The target is a DUF1653 domain-containing protein from the Microgenomates group.

Target sequence: MKHKTQEELQKEVSNALGKVKVGELYVHYKHPDKYYVVEFVGVLENFEEVCVGYRALYGKGILWVRTLKDFMAKVEVEGKRVKRFSYVK

Starting minibinder sequence: RKEFITEREVERIARAIVAEFRESLPDGGDPEEVLQRVLRKYLARLNRRFLAYLQENMGDASEAERQRAVERFVDIRRRLKRIVRRRVRALQ

The two are predicted to dock like this:
Amino acid sequence: MKHKTQEELQKEVSNALGKVKVGELYVHYKHPDKYYVVEFVGVLENFEEVCVGYRALYGKGILWVRTLKDFMAKVEVEGKRVKRFSYVK
Amino acid sequence: RKEFITEREVERIARAIVAEFRESLPDGGDPEEVLQRVLRKYLARLNRRFLAYLQENMGDASEAERQRAVERFVDIRRRLKRIVRRRVRALQ
């Protein structure tokens, strides 16, 4: 795997912080009554890939991690493309 | 069961946010950007408090009780944002 410079990584994290609202609530499209708090954006060391850490406000309060790409992805539901995670105002 | 936050505390947080907004505005260009930065800081602290509250006080609660607490927390966040925005608008 090609290693990125600190400057490249910092830029990618900065871009992610412009796309994901750290400290805010999100819901998954399948369960709109189950809230998550985005707690961080960081780099997964082995893959040098920007990830989002988000914590469930239900069940055992698991802290989940997913790549930024997957977190922000749209999924197809009954012919419509919807956000996997939606910001809760 | 102990409540997460009192109305008196919500008011104190709202005042703190508005005060920090006023203190930060001369430094930072766009008022909306300043407000979002200050809000994000205080809401992040509130989120951490709520997570701790769930773990420390709701461990033996039913799923329905936990859900009601979460919905109240979401409502508190919304109300806090509304109060702060109303007061910031009044400063302009």

All structures and binding outcomes here are computed predictions, with no laboratory measurement behind them.

Round 1. The binder's Phe73, on helix 3, rests against the target's Leu57, and its Lys81 forms a salt bridge with the target's Glu24. How should Phe73→Leu + Lys81→Glu rank against the parent sequence, the best design so far?

Prediction: Below it, so the starting design stays. Leu73 only grazes the target's Leu25 and Leu57, and Glu81 makes no lasting contact. Helix 2 gains some packing, but the binder's Glu71 and Val74 lose contacts. Shrinking a hydrophobic side chain and putting an acid near Glu24 could both contribute.

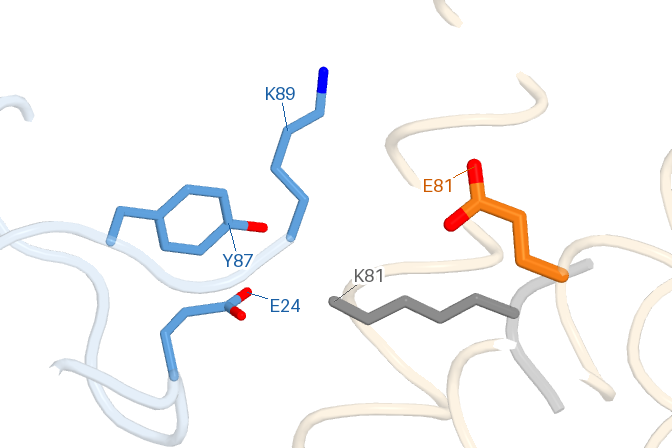
Lys81→Glu near the target's Glu24, Tyr87 and Lys89, with the old side chain gray, the new one orange and target residues blue. Here and below, any dashes link polar atoms that lie close in one sampled model; only those that persist from model to model count as bonds in the text.

Round 2. The binder's Arg40, on helix 2, brushes the target's Val22, while Arg77, on helix 3, pairs with Glu24 and lies against Leu25. Would Arg40→Ala + Arg77→Leu be a stronger or a weaker candidate?

Prediction: Weaker, it seems. Ala40 skims Val22 and Gly23, and Leu77 keeps the Leu25 contact but cannot form the salt bridge. That bridge may matter in this pose, although Arg40 changes too.

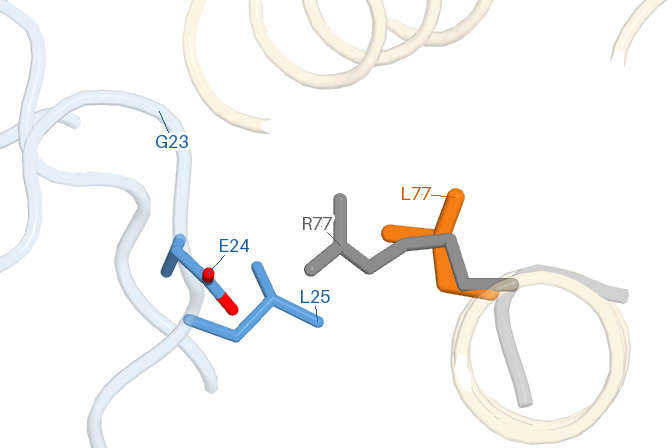
Arg77→Leu beside the target's Gly23, Glu24 and Leu25.

Round 3. The binder's Glu71, on helix 3, lies against the target's Tyr35 and hydrogen-bonds to it. How would Glu71→Arg change engagement with the target?

Prediction: It weakens engagement. Arg71 finds no stable partner, and the binder's Gln67 loses its bond to the target's Asp33 backbone, though Arg40 settles against Val22. Arginine probably cannot replace a carboxylate that accepts a hydrogen bond from the tyrosine hydroxyl.

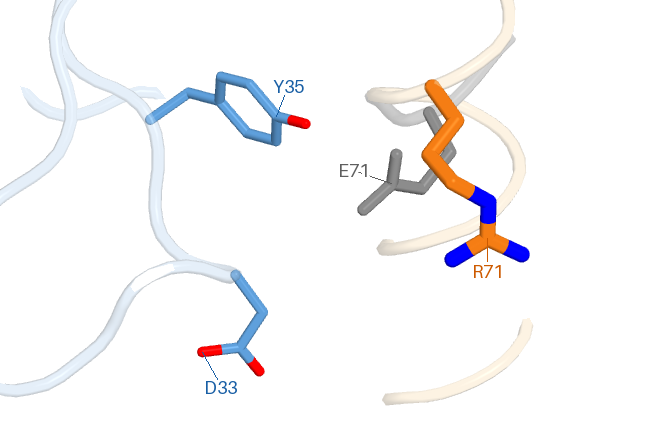
Glu71→Arg near the target's Asp33 and Tyr35.

Round 4. The binder's Lys81 pairs its positive charge with the target's Glu24. Does Lys81→Arg enhance binding?

Prediction: No, it reduces binding. Arg81 still forms the salt bridge, so the contacts do not explain the decline. Preserving a charge does not guarantee an equivalent design.

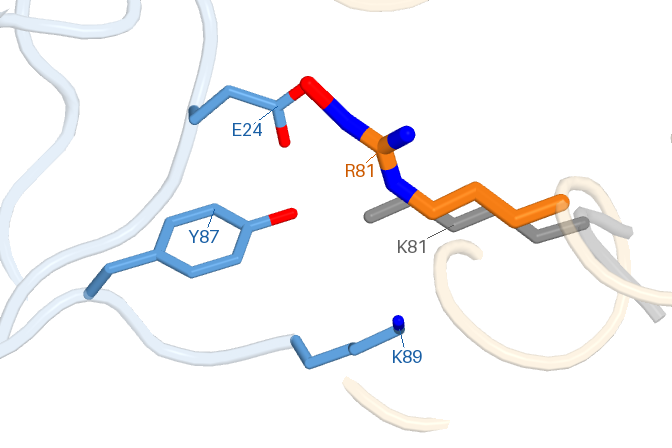
Lys81→Arg with the target's Glu24, Tyr87 and Lys89.

Round 5. On the binder's helix 2, Arg40 and Leu54 lightly touch the target's Val22 and Leu57, respectively. Good or bad for binding: Arg40→Leu + Leu54→Phe?

Prediction: Bad. Leu40 settles against the target's Glu24, while Phe54 has no lasting contact. A greasy side chain beside a carboxylate may be a poor match, but the two edits cannot be judged separately.

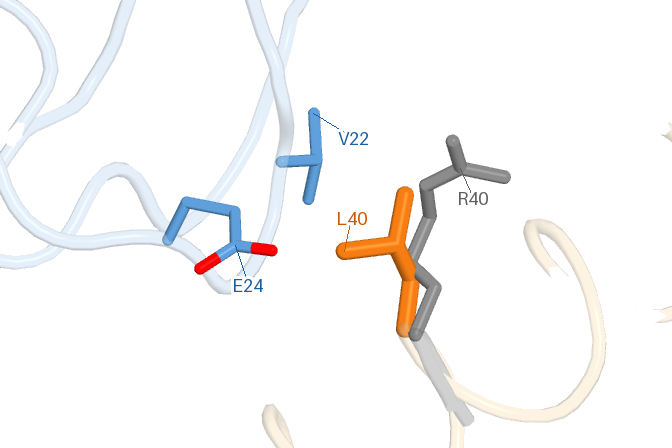
Arg40→Leu near the target's Val22 and Glu24.

Round 6. The binder's Leu54 grazes the target's Leu57, and Lys81 bridges to Glu24. Evaluate Leu54→Met + Lys81→Met: better binder, worse binder, or equivalent?

Prediction: A far worse binder. The model cannot place this variant reliably on the target, so no new contacts can be read. Methionine has roughly lysine's reach without its charge. Losing the salt bridge may contribute, though it cannot explain everything, since the drop is smaller when round 1 also removes it.

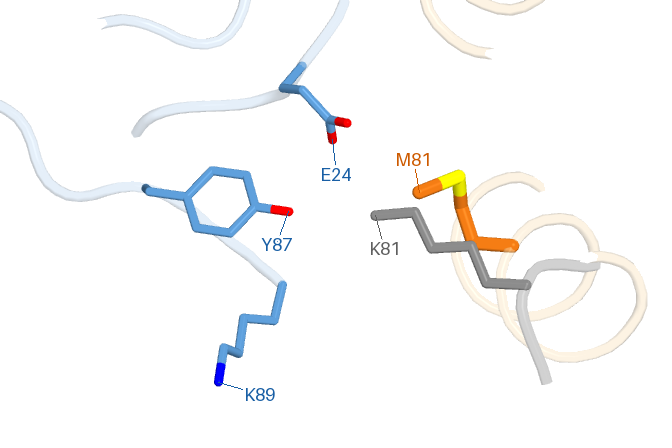
Lys81→Met with the target's Glu24, Tyr87 and Lys89.

Round 7. The binder's Arg40 sits at the edge of the target's Val22, and Phe73 leans on Leu57. Where should Arg40→Glu + Phe73→Tyr rank relative to the parent sequence?

Prediction: Below it. Glu40 still brushes Val22, but Tyr73 no longer holds Leu57. The lost hydrophobic contact or the charge reversal at position 40 could be responsible, and this pair does not show which.

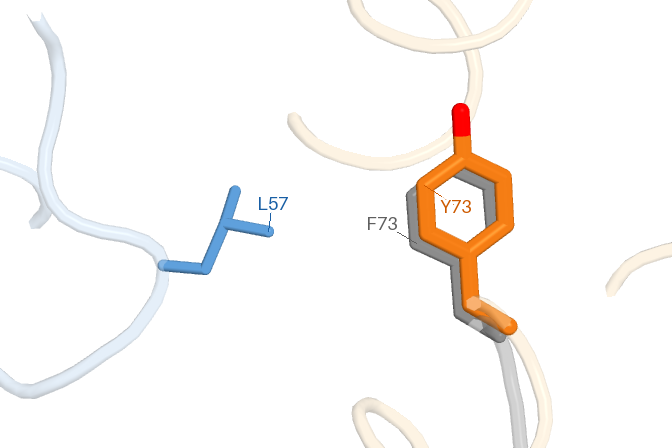
Phe73→Tyr near the target's Leu57.

Round 8. The binder's Leu54 makes glancing contact with the target's Leu57, and Arg66, on helix 3, hydrogen-bonds to the Gly59 backbone. Is Leu54→Met + Arg66→Gly a stronger or a weaker candidate?

Prediction: Neither; it seems about equivalent, and the parent sequence is retained. Both new residues lack persistent target contacts, which suggests that the old ones contribute little. Since Met54 is tolerated here, suspicion for round 6 falls mainly on Met81.

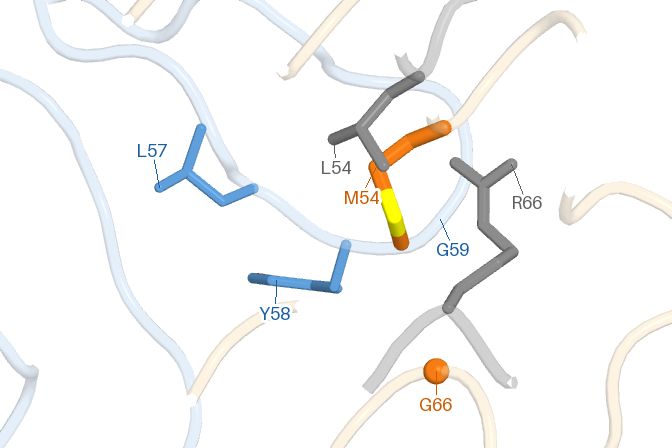
Arg66→Gly + Leu54→Met near the target's Leu57, Tyr58 and Gly59.

Round 9. The binder's Arg40 skims the target's Val22, and Gln67, on helix 3, hydrogen-bonds to the Asp33 backbone. What would Arg40→Ala + Gln67→Asn do to engagement?

Prediction: It weakens engagement. Ala40 has no regular partner, and Asn67, a carbon shorter than glutamine, merely grazes Asp33. Lost reach may be the cause. Every variant replacing Arg40 has also ranked lower, though always with a second edit.

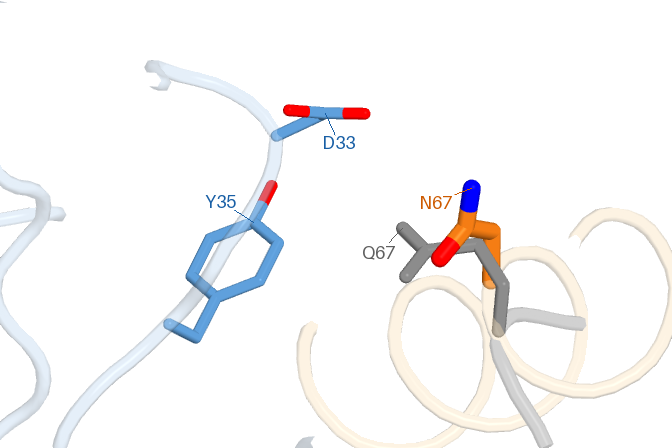
Gln67→Asn beside the target's Asp33 and Tyr35.

Round 10. The binder's Glu71 meets the target's Tyr35 through both packing and a hydrogen bond. Does Glu71→Trp improve binding?

Prediction: No, it reduces binding. Trp71 hardly reaches Tyr35, and the binder's Val74 loses contact with the target's Leu25. Like arginine, tryptophan is bulky and a poor hydrogen-bond acceptor, so both results suggest that glutamate suits this spot in the starting pose.

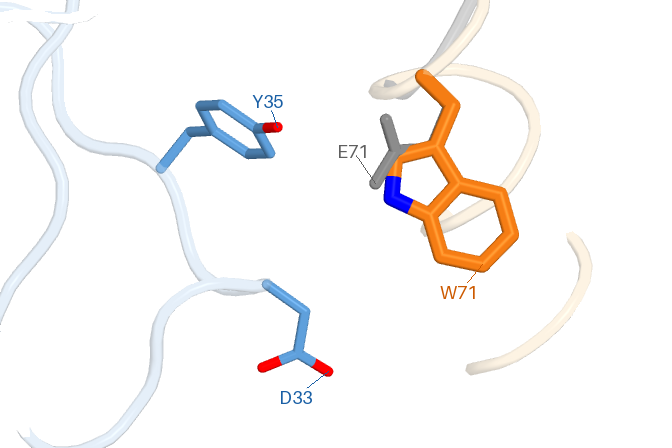
Glu71→Trp near the target's Asp33 and Tyr35.

Round 11. The binder's Ala44, on helix 2, has no lasting contact with the target. Is Ala44→Leu good or bad for binding?

Prediction: Good, and this variant becomes the parent sequence. Leu44 reaches the target's Val22 and Gly23, and the binder's Arg40 now rests against Val22 too. Leucine probably fills space that alanine leaves empty, burying nonpolar surface where the target's glycine has no side chain in the way.

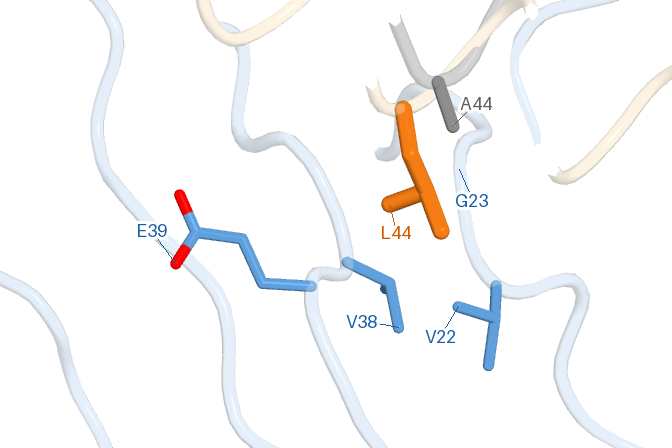
Ala44→Leu with the target's Val22, Gly23, Val38 and Glu39.

Round 12. On the binder's helix 3, Val70 contacts the target's Tyr35 and Leu57, and Phe73 also contacts Leu57. Does Val70→Tyr + Phe73→Tyr give a better, worse or equivalent binder?

Prediction: A better binder, and both edits join Leu44 in the parent sequence. The binder shifts on the target, with Tyr70 lying against Leu57 and Tyr58, and Tyr73 against Leu57. The binder's Val74 also reaches Leu57, Leu44 reaches Glu39, and Asn47 trades its bond to the Gly23 backbone for one to Glu39. Leu51 leaves Leu57, and Gln67 loses its bond to Asp33.

The rings probably cover this hydrophobic loop more fully. Neither edit is isolated, and Tyr73 also appears in the lower-ranked variant of round 7, so its value may depend on its neighbors.

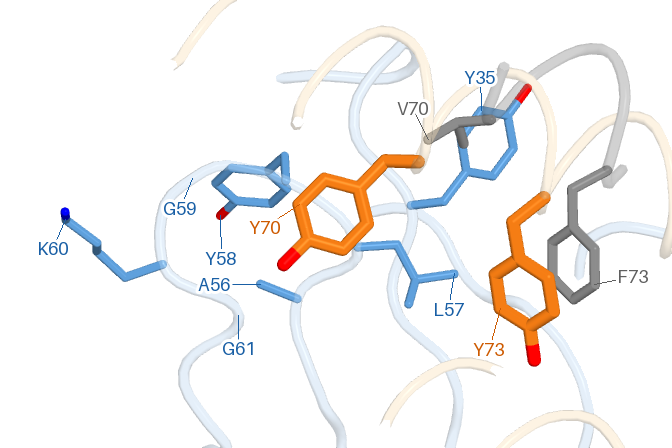
Val70→Tyr + Phe73→Tyr with the target's Tyr35 and the stretch from Ala56 to Gly61.

Round 13. The binder's Asn47, on helix 2, now touches the target's Val37 and hydrogen-bonds to Glu39. How should Asn47→Gly rank against the parent sequence?

Prediction: Far below it. Gly47 only brushes Leu57, and the binder moves again. Its Leu51 picks up the target's Leu57, Tyr58 and Gly61, but Leu44 leaves Val22 and Tyr70 leaves Leu57 and Tyr58. Asparagine likely helps fix the pose, and glycine may also loosen the helix.

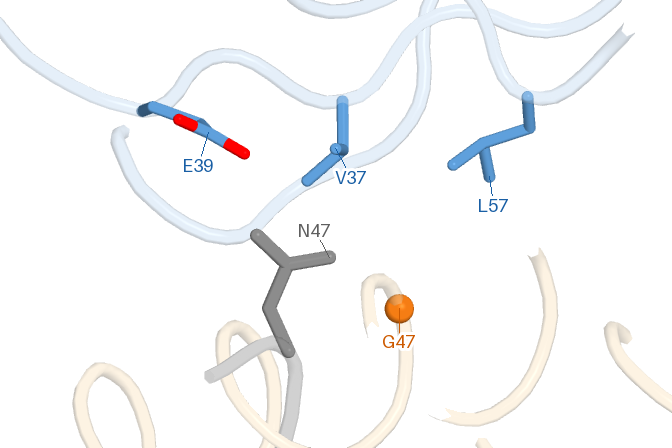
Asn47→Gly near the target's Val37, Glu39 and Leu57.

Round 14. The binder's Tyr70 covers the target's Leu57 and Tyr58, while Val74 sits against Tyr35 and Leu57. Would Tyr70→Ile + Val74→Phe make a stronger or a weaker candidate?

Prediction: Much weaker, it seems, with no dependable placement on the target. Isoleucine may give up the ring's broad coverage, and phenylalanine may crowd a space that fits valine. Either could spoil the fit, even though both are hydrophobic.

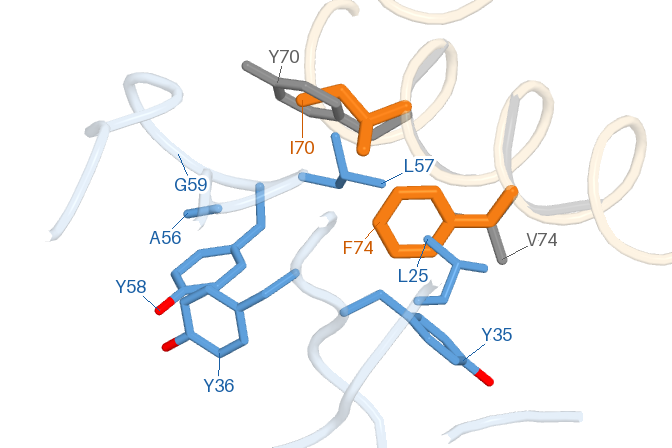
Tyr70→Ile + Val74→Phe laid onto the parent sequence's pose, with the target's Leu25, Tyr35, Tyr36 and Ala56 through Gly59.

Round 15. The binder's Leu43, on helix 2, lightly touches the target's Gly23 and Glu24, and Gln67 skims Tyr58 and Gly59. How would Leu43→Tyr + Gln67→Tyr alter engagement?

Prediction: It weakens engagement greatly. Tyr43 sits more firmly against Gly23 and Glu24, while Tyr67 finds no lasting partner. These contacts do not account for so large a drop, and closer packing alone is evidently an unreliable guide.

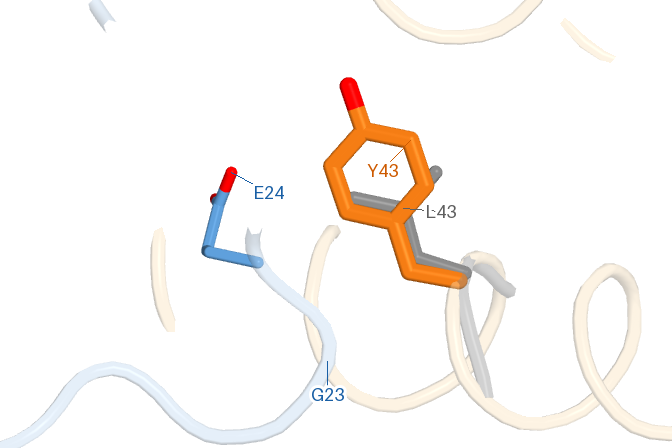
Leu43→Tyr beside the target's Gly23 and Glu24.

Round 16. The binder's Asn47 rests on the target's Val37 and bonds to the acidic Glu39. Does Asn47→Arg enhance binding?

Prediction: No, it reduces binding sharply, and the binder's position becomes uncertain. Arginine could in principle pair with Glu39, but it is probably too long for this site. Together with the glycine result, this suggests a need for a compact polar side chain.

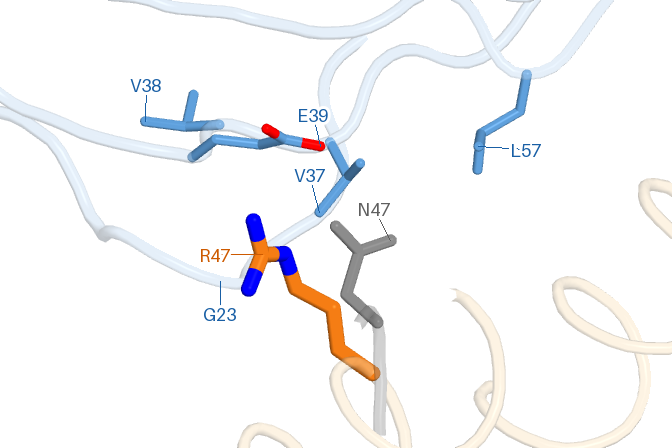
Asn47→Arg among the target's Gly23, Val37, Val38, Glu39 and Leu57.

Round 17. The binder's Gln36, on helix 2, grazes the target's Lys21. Its Arg77 lies against Leu25 and now hydrogen-bonds to the Gly23 backbone. Good or bad for binding: Gln36→Arg + Arg77→Val?

Prediction: Good, and both edits enter the parent sequence. Arg36 rests against the target's Gly18 and bonds to its backbone, despite the like charge of Lys21 nearby, while Val77 keeps the Leu25 contact. The binder's Arg40 gains Leu17, Tyr70 bonds to the Gly59 backbone, and Asn47 shifts its packing from Val37 to Glu39.

Arginine's reach may extend the interface onto the target's helix. Unlike in round 2, Arg77 has no salt bridge to give up, which may make it easier to replace. Neither edit can take the credit alone.

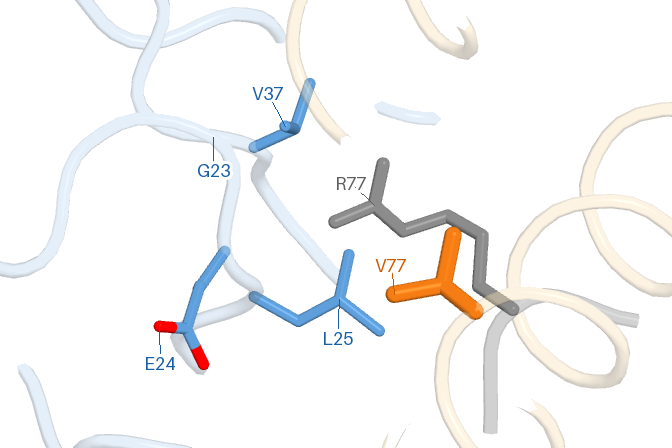
Arg77→Val near the target's Gly23, Glu24, Leu25 and Val37.

Round 18. The binder's Lys81 now lies along the target's Glu24, forms a salt bridge with it and hydrogen-bonds to the Val88 backbone. Evaluate Lys81→Arg in this setting: better, worse or equivalent?

Prediction: About equivalent, so Lys81 stays. Arg81 keeps the bridge, bonds to the target's Tyr87 and rests against Tyr87 and Lys89. The binder's Tyr73 gains Val37, and Arg78 swaps its bond to Tyr35 for one to the Lys89 backbone, while Leu44 loses Gly23 and Arg85 loses its bond to Tyr87. Gains and losses seem to cancel. The same edit ranks lower in round 4, so its effect depends on the surrounding design.

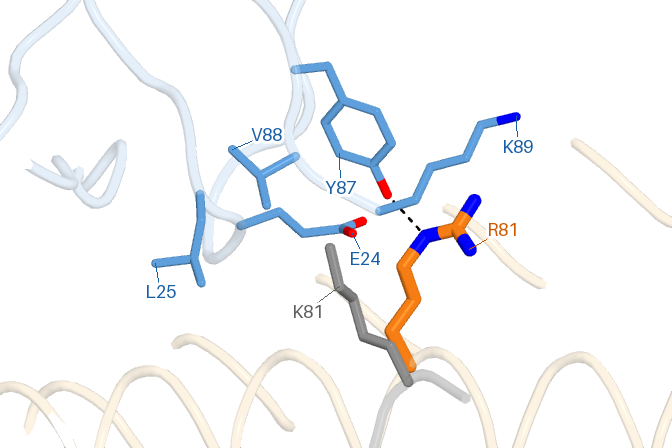
Lys81→Arg with the target's Glu24, Leu25, Tyr87, Val88 and Lys89.

The best design overall comes from round 17 and carries Gln36→Arg + Ala44→Leu + Val70→Tyr + Phe73→Tyr + Arg77→Val. It is predicted to bind far better than the starting design, and its interface is modelled with confidence.

Final sequence: RKEFITEREVERIARAIVAEFRESLPDGGDPEEVLRRVLRKYLLRLNRRFLAYLQENMGDASEAERQRAYERYVDIVRRLKRIVRRRVRALQ

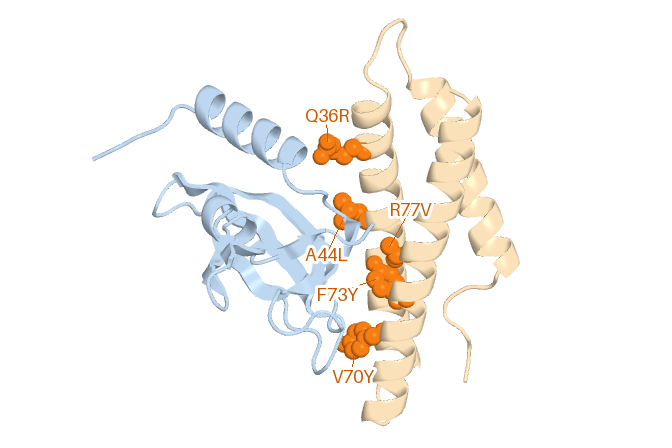
The whole final complex, with the target pale blue, the binder pale orange and side chains that differ from the start as orange spheres.

The predictions favor a binder that lays two helices across the target's Val22, Leu25, Tyr35, Leu57 and Tyr58. On helix 2, they favor leucine at position 44 over the target's Val22 and Gly23, the only improvement traced to a single edit, and a compact asparagine at 47 bonded to Glu39. Long arginines at 36 and 40 reach the target's Gly18 and Leu17, though neither is tested alone.

On helix 3, the favored arrangement has tyrosines at 70 and 73 around the target's Leu57, with small hydrophobic valines at 74 and 77 against Leu25. A positive side chain at 81 pairs with the target's Glu24, while the binder's Arg78 and Arg85 bond to Tyr35 and Tyr87.

The predictions argue against glycine or arginine at binder position 47 and, in the starting pose, arginine or tryptophan at 71. With less certainty, because the edits come in pairs, they also discourage removing the positive charge at 40 or 81, combining tyrosines at 43 and 67, and moving the aromatic bulk from 70 to 74.